A lone tryptophan, set among acidic residues on a helix beside several strands, marks the site on our target, a HicB-like antitoxin domain protein from Bacillota.

Target sequence: MKKLLYPACFYPCEEQEGYTVVVPDLPGCVTQGKSLIDAIGMAVDAASGWVLDEMEDGKPIPPASKIEDVQADERPGGFVKLIELDADALRPAE

Starting minibinder, 84 residues: PPIPDEDLTPEERERMLRRLRRAMLQAIGDGMQGAFPKMLRAARVGPQIMIAMVDAFRDYNEENGIPIPPATRAALERILEENQ

Backbone model:
Amino acid sequence: MKKLLYPACFYPCEEQEGYTVVVPDLPGCVTQGKSLIDAIGMAVDAASGWVLDEMEDGKPIPPASKIEDVQADERPGGFVKLIELDADALRPAE
Amino acid sequence: PPIPDEDLTPEERERMLRRLRRAMLQAIGDGMQGAFPKMLRAARVGPQIMIAMVDAFRDYNEENGIPIPPATRAALERILEENQ
């Protein structure tokens, strides 16, 4: 397993600074951050934990969509970025 | 499209609720309560999980004496109406 990259949808918050983030390939993987940099870090952490939970239960890891196939259209101002999961926790010892 | 409640095993449902509770607690702890209804809608979960998470949010804030902003309360009420 080389790298795990997932597209994540970022939406600016309306009433305050920050973003909400959804990883559409990982159901229930949602988070938020007070800035773009914070939201990216929170998304990496949430998605990594999501995948680790599935691996601990012996479940398959959902395949990542291509970024061009993902639309951030839940709300105005949404955009998509690839996030890279923390592969050290996901890779068995070789 | 949302994952129907009936497509989740009890174990999958419990994991989903645990993940959403974690996101809920982060939003409350960061002072971003208004983000929670939007995150919940984006999670694409079925009506039973939607209702359960609205109840969990209300219970947590009540238990800890945290007022829910009026706009956030209204958004949560709309979610309940849509999922009954």

Every structure and every verdict on binding here is computed, not measured. Each round mutates the parent, the best design so far.

Is predicted binding better after M39E+G46E, or not? Not. It's far worse. In the parent, Met39 on helix 2 rests against the target's Thr20, Val30, Thr31 and Gln32, while loop residue Gly46 has no steady partner. The variant cannot be placed reliably. Burying a charge at 39 is a plausible cause, though the two mutations aren't separated.

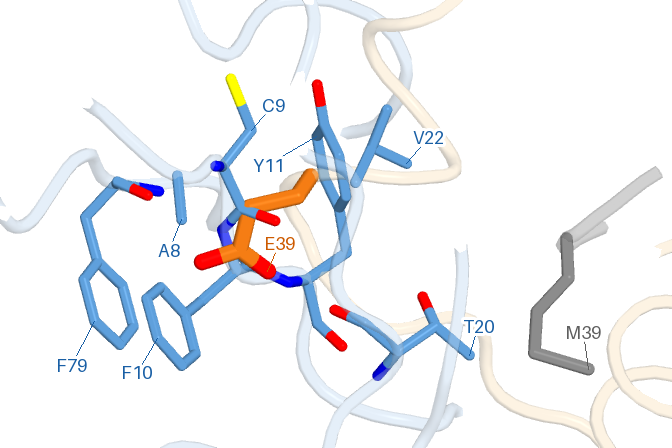
M39E laid onto the parent's pose near target Tyr11, Thr20 and Val22, with the old side chain gray, the new orange and the target blue. Dashes in these pictures mark polar contacts in a single prediction; some don't hold up in repeat predictions, and the text doesn't count them.

How does D30N change modelled binding? It boosts it greatly. Asp30, on binder helix 1, lies against target Lys34. Asparagine keeps that contact and adds a hydrogen bond to target Gln32, which binder Ala27 now touches too. A neutral amide, able to both donate and accept hydrogen bonds, seems to suit this strand. This becomes the parent.

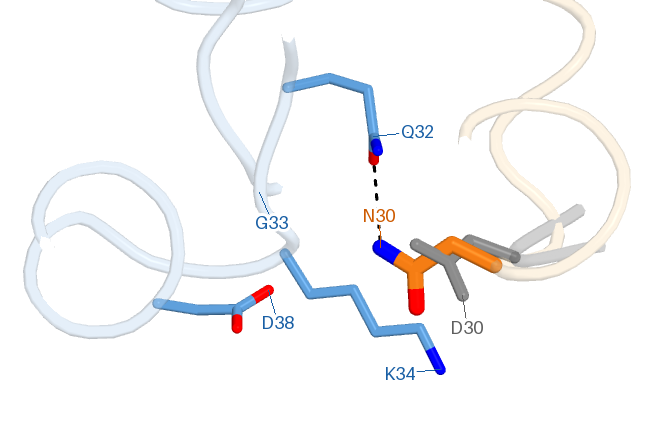
D30N beside target Gln32, Lys34 and Asp38.

True or false: R15E+M39I is predicted to bind less tightly than the parent? True, far less. Binder Arg15 forms salt bridges with target Glu54 and Asp57, which would likely repel glutamate, and branched isoleucine may fit the strands less well than flexible methionine. With no dependable pose, both explanations remain inferences.

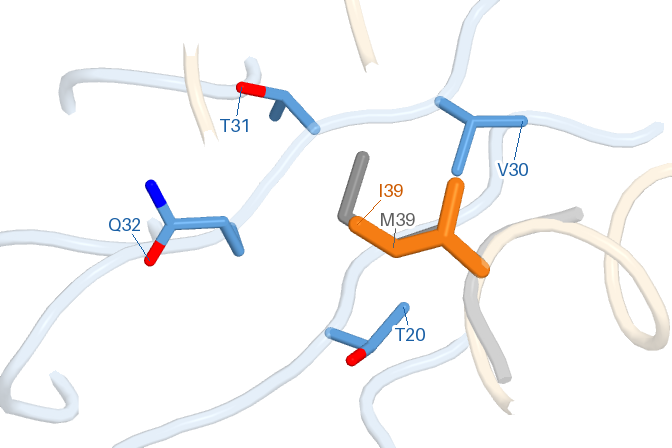
M39I beside target Thr20, Val30, Thr31 and Gln32.

Does L20F improve computed binding? No, it's much worse. The binder's leucine only grazes target Gly28 and Val30. Phenylalanine presses against both, and binder Asn30 loses its bond to target Gln32. Perhaps the added bulk shifts helix 1, so closer contact need not mean a better fit.

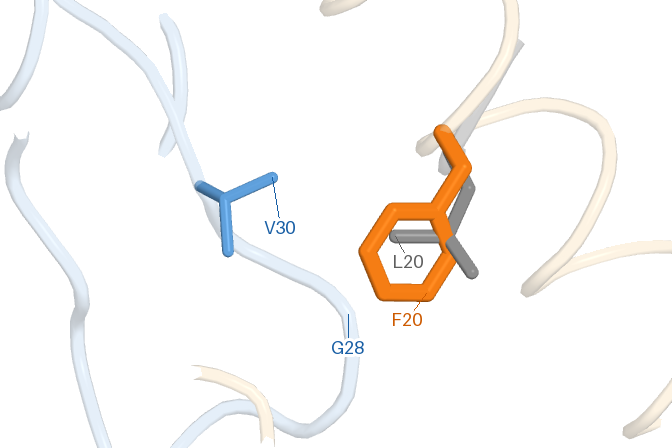
L20F beside target Gly28 and Val30.

What does A43S do to predicted binding? It erodes it. Either side chain just brushes target Val30, but the binder loses Asn30's bond to target Gln32 and Gln26's contact with target Met42. A hydroxyl may be unwelcome beside a nonpolar valine.

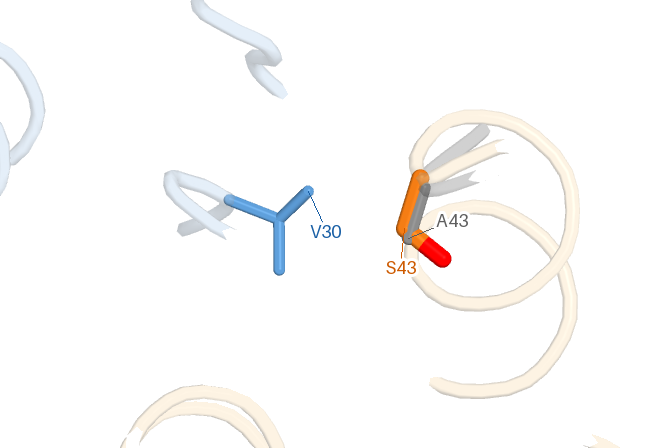
A43S beside target Val30.

True or false: P4S+K38E loosens the modelled grip? False; it binds more tightly. Binder Lys38 sits beside the like-charged target Arg75. Glutamate forms a salt bridge there and hydrogen-bonds to the target's Thr20 and Glu14 backbone, despite Glu14's negative charge. Position 4 has no steady contact either way, so the charge reversal is the likelier cause. Both mutations carry forward.

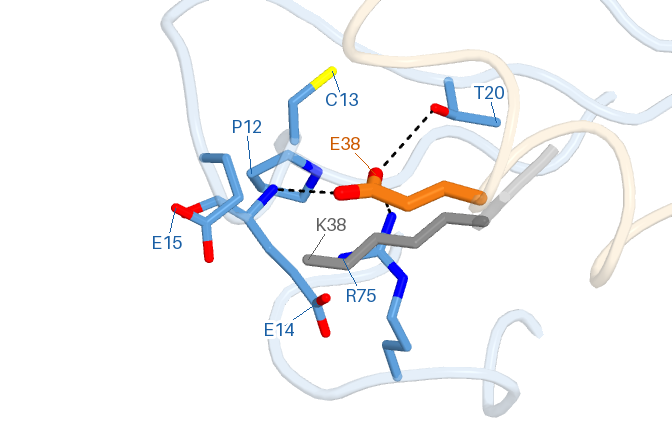
K38E beside target Glu14, Thr20 and Arg75.

Is binding expected to be better after R19M+Q26T? No, worse. Methionine keeps binder Arg19's contacts with target Gly28 and Trp50 but forfeits the salt bridge to Glu54. Binder position 26 remains marginal, while Asn30 lets go of target Gln32 and Lys34. We can't assign the loss to either mutation.

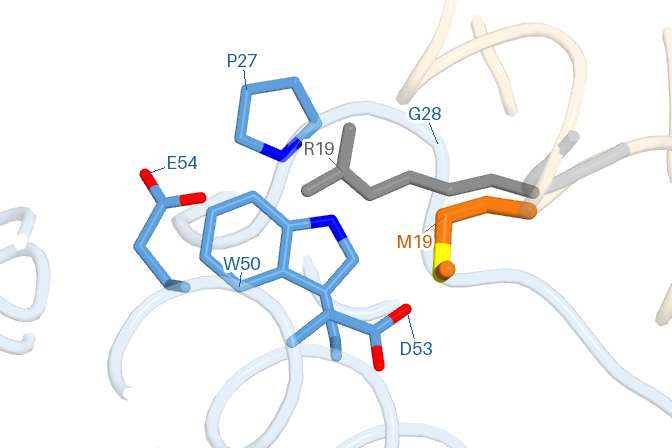
R19M beside target Gly28, Trp50 and Glu54.

How does Q26R+R58L affect computed binding? It leaves it about as is, and the parent stays. Where the binder's glutamine hardly reaches the target, Arg26 lies against target Met42 and Ala46 and pairs with Asp45. Losing the bond from binder Asn30 to target Gln32 may offset this. Position 58, on binder helix 3, makes no lasting contact.

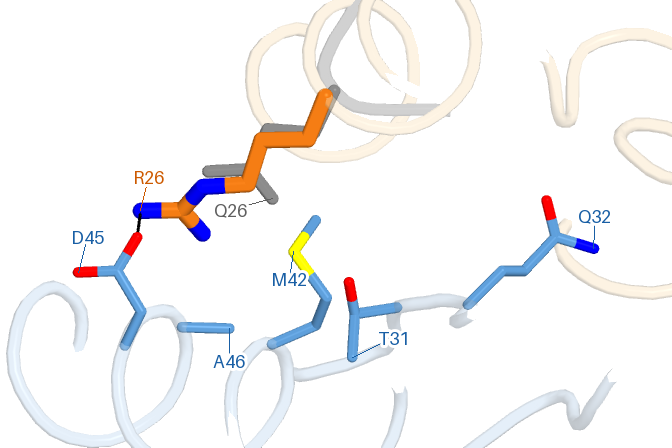
Q26R beside target Met42, Asp45 and Ala46.

True or false: R19V+R44F weakens predicted binding? False; it's roughly equal, and neither mutation is kept. The salt bridges to target Glu54 and Glu74 go, but valine still meets target Gly28 and Trp50, and phenylalanine leans on Glu74. Binder Arg15 trades target Asp57 for Asp53 and the Trp50 backbone, which may compensate.

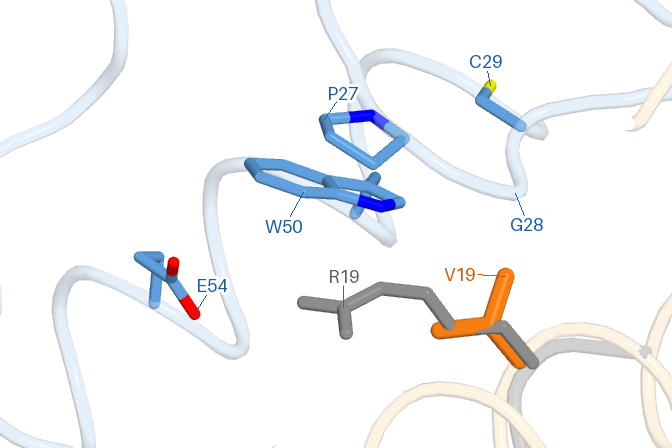
R19V beside target Gly28, Trp50 and Glu54.

Is modelled binding better after R21E+Q26R+Q33V+A71E, or not? Better, yes, and all four carry forward. Binder Arg26 again pairs with target Asp45 and now makes a backbone hydrogen bond with Gln32, while binder Asn30 keeps its own bond and settles against target Met42. Binder positions 21 and 33 have no steady partners, and 71 loses contact with target Glu15. Since Q26R brings no net gain alongside R58L, its companions probably matter.

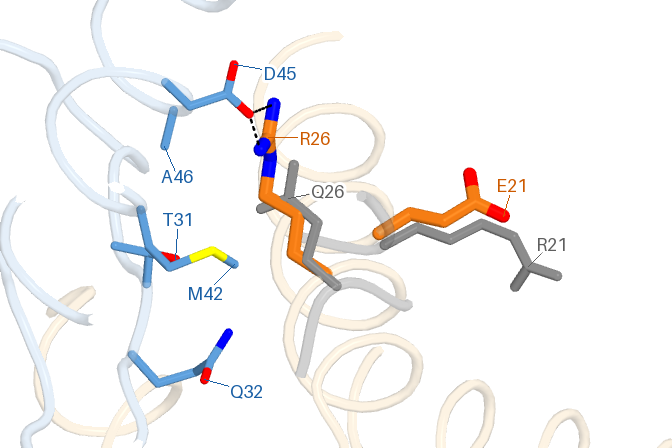
Q26R and R21E, with target Gln32, Met42, Asp45 and Ala46.

What happens to expected binding with R15K+N30Q+G34A+R41K? It falls. In the binder, Lys15 preserves both salt bridges, Ala34 gains a backbone bond to target Gln16, and position 41 loses only a glancing contact. The longer Gln30 still bonds to target Asp38, but it and Arg26 no longer bond to target Gln32, which may explain the decline.

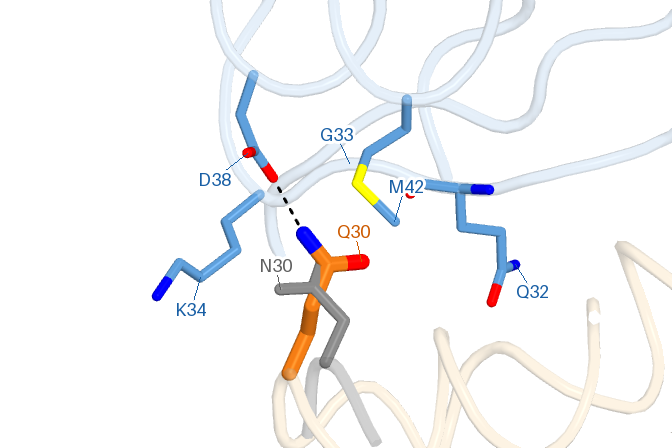
N30Q beside target Gln32, Lys34, Asp38 and Met42.

True or false: M39R binds less tightly in the model? True, by a wide margin. Arginine hydrogen-bonds to target Gln32 but leaves Thr20, and binder Ala23 comes off target Val30. This single mutation suggests that the patch prefers methionine's uncharged chain, and that a new hydrogen bond doesn't repay burying a charge.

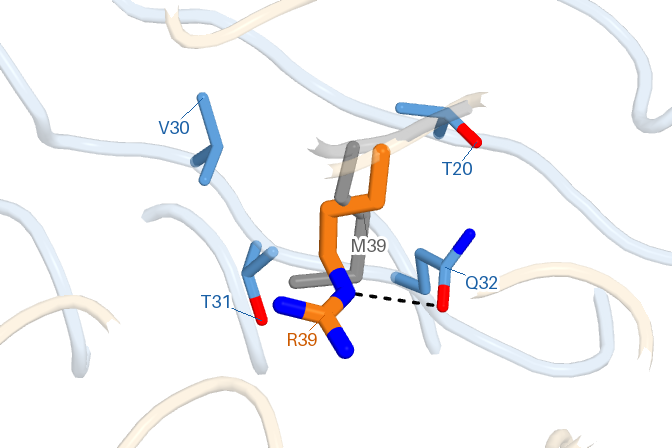
M39R beside target Thr20, Val30, Thr31 and Gln32.

Is predicted binding better after E38K? No, far worse. Lysine gains a salt bridge with target Glu14, but gives up the hydrogen bonds to the target's Thr20 and Glu14 backbone and again confronts Arg75. This reversal isolates binder position 38, supporting glutamate as the source of the earlier gain.

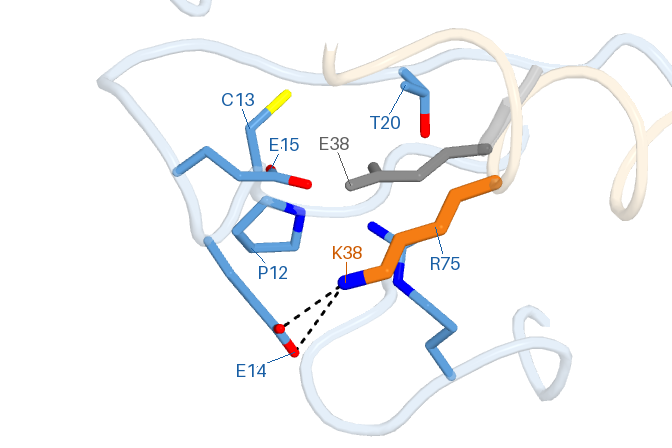
E38K beside target Glu14, Thr20 and Arg75.

How does R15A+R26W change computed binding? It erodes it sharply. Alanine cannot reach target Glu54 or Asp57, and tryptophan swaps the salt bridge to target Asp45 for contact with Met42. Removing two positive charges opposite an acidic helix probably hurts, though each one's share is unknown.

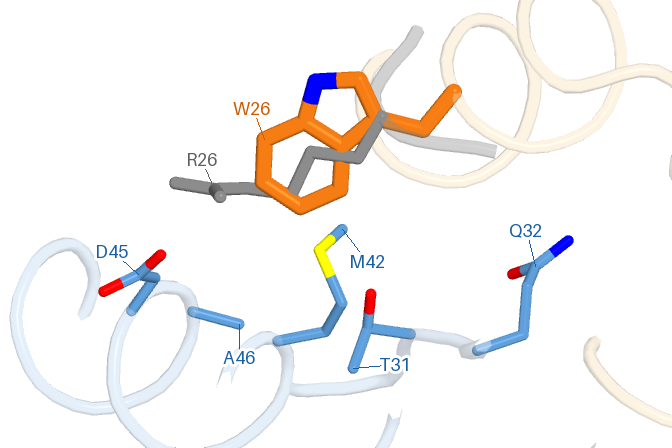
R26W beside target Met42, Asp45 and Ala46.

True or false: R22Y+N30Q+A35T+E38L should bind less tightly? True, far less by prediction. On the binder, Tyr22 loses the salt bridge to target Asp53, Gln30 drops the bonds to target Gln32 and Asp38, and Thr35 slips off that same glutamine. Leu38 touches target Tyr11 in place of glutamate's whole polar network. Any of these losses could contribute.

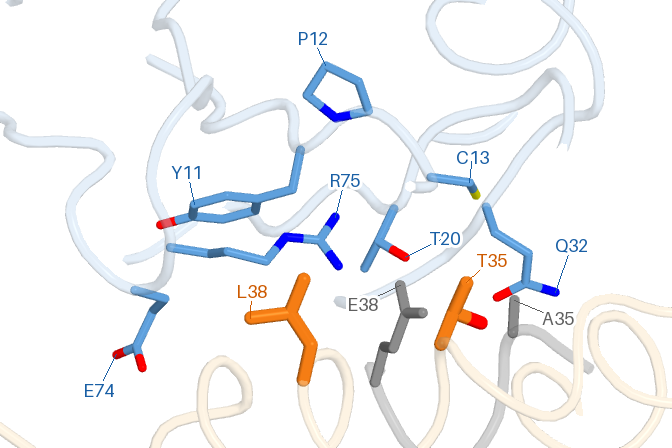
E38L and A35T, with target Tyr11, Thr20, Gln32 and Arg75.

Does R15K+R22N+A27Y+N30Y improve modelled binding? No, it's far worse. Binder Lys15 retains its salt bridges, but Asn22 loses target Asp53. Tyr27 touches target Gln32 as alanine does, while Tyr30 exchanges asparagine's hydrogen bonds for contact with target Lys34. Binder Arg26 also parts from target Asp45, perhaps because the two rings crowd helix 1.

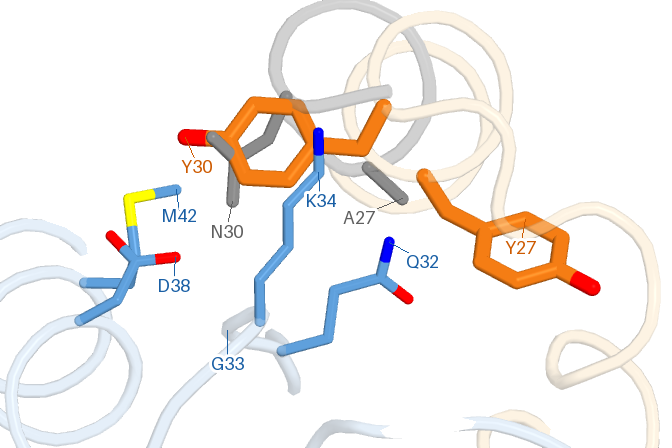
N30Y and A27Y, with target Gln32, Lys34 and Asp38.

The best design overall is therefore the one from round ten, carrying P4S+R21E+Q26R+D30N+Q33V+K38E+A71E and predicted to bind far better than the start.

Its sequence: PPISDEDLTPEERERMLRRLERAMLRAIGNGMVGAFPEMLRAARVGPQIMIAMVDAFRDYNEENGIPIPPETRAALERILEENQ

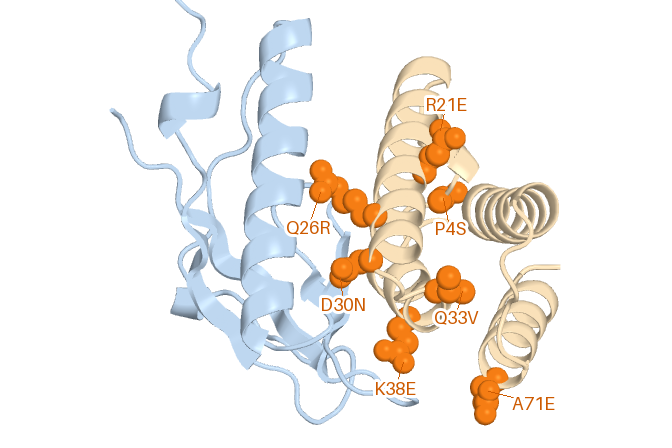
The final complex, with the target pale blue, the binder pale orange and side chains that differ from the start as orange spheres.

So what does this target want? The predictions most clearly favor three binder residues, each tested alone: the short neutral amide of Asn30 by target Gln32 and Asp38, the negative charge of Glu38 by target Arg75 and Thr20, and the flexible, nonpolar Met39 against the strands.

They also favor positive charge along binder helix 1, where Arg15, Arg19, Arg22 and Arg26 face the target's acidic helix and Arg19 leans on its Trp50. That evidence comes from combined mutations, and valine at 19 is tolerated in one pairing. In the binder, the predictions argue against charge at 39, lysine at 38, phenylalanine at 20, serine at 43 and, less certainly, anything larger than asparagine at 30.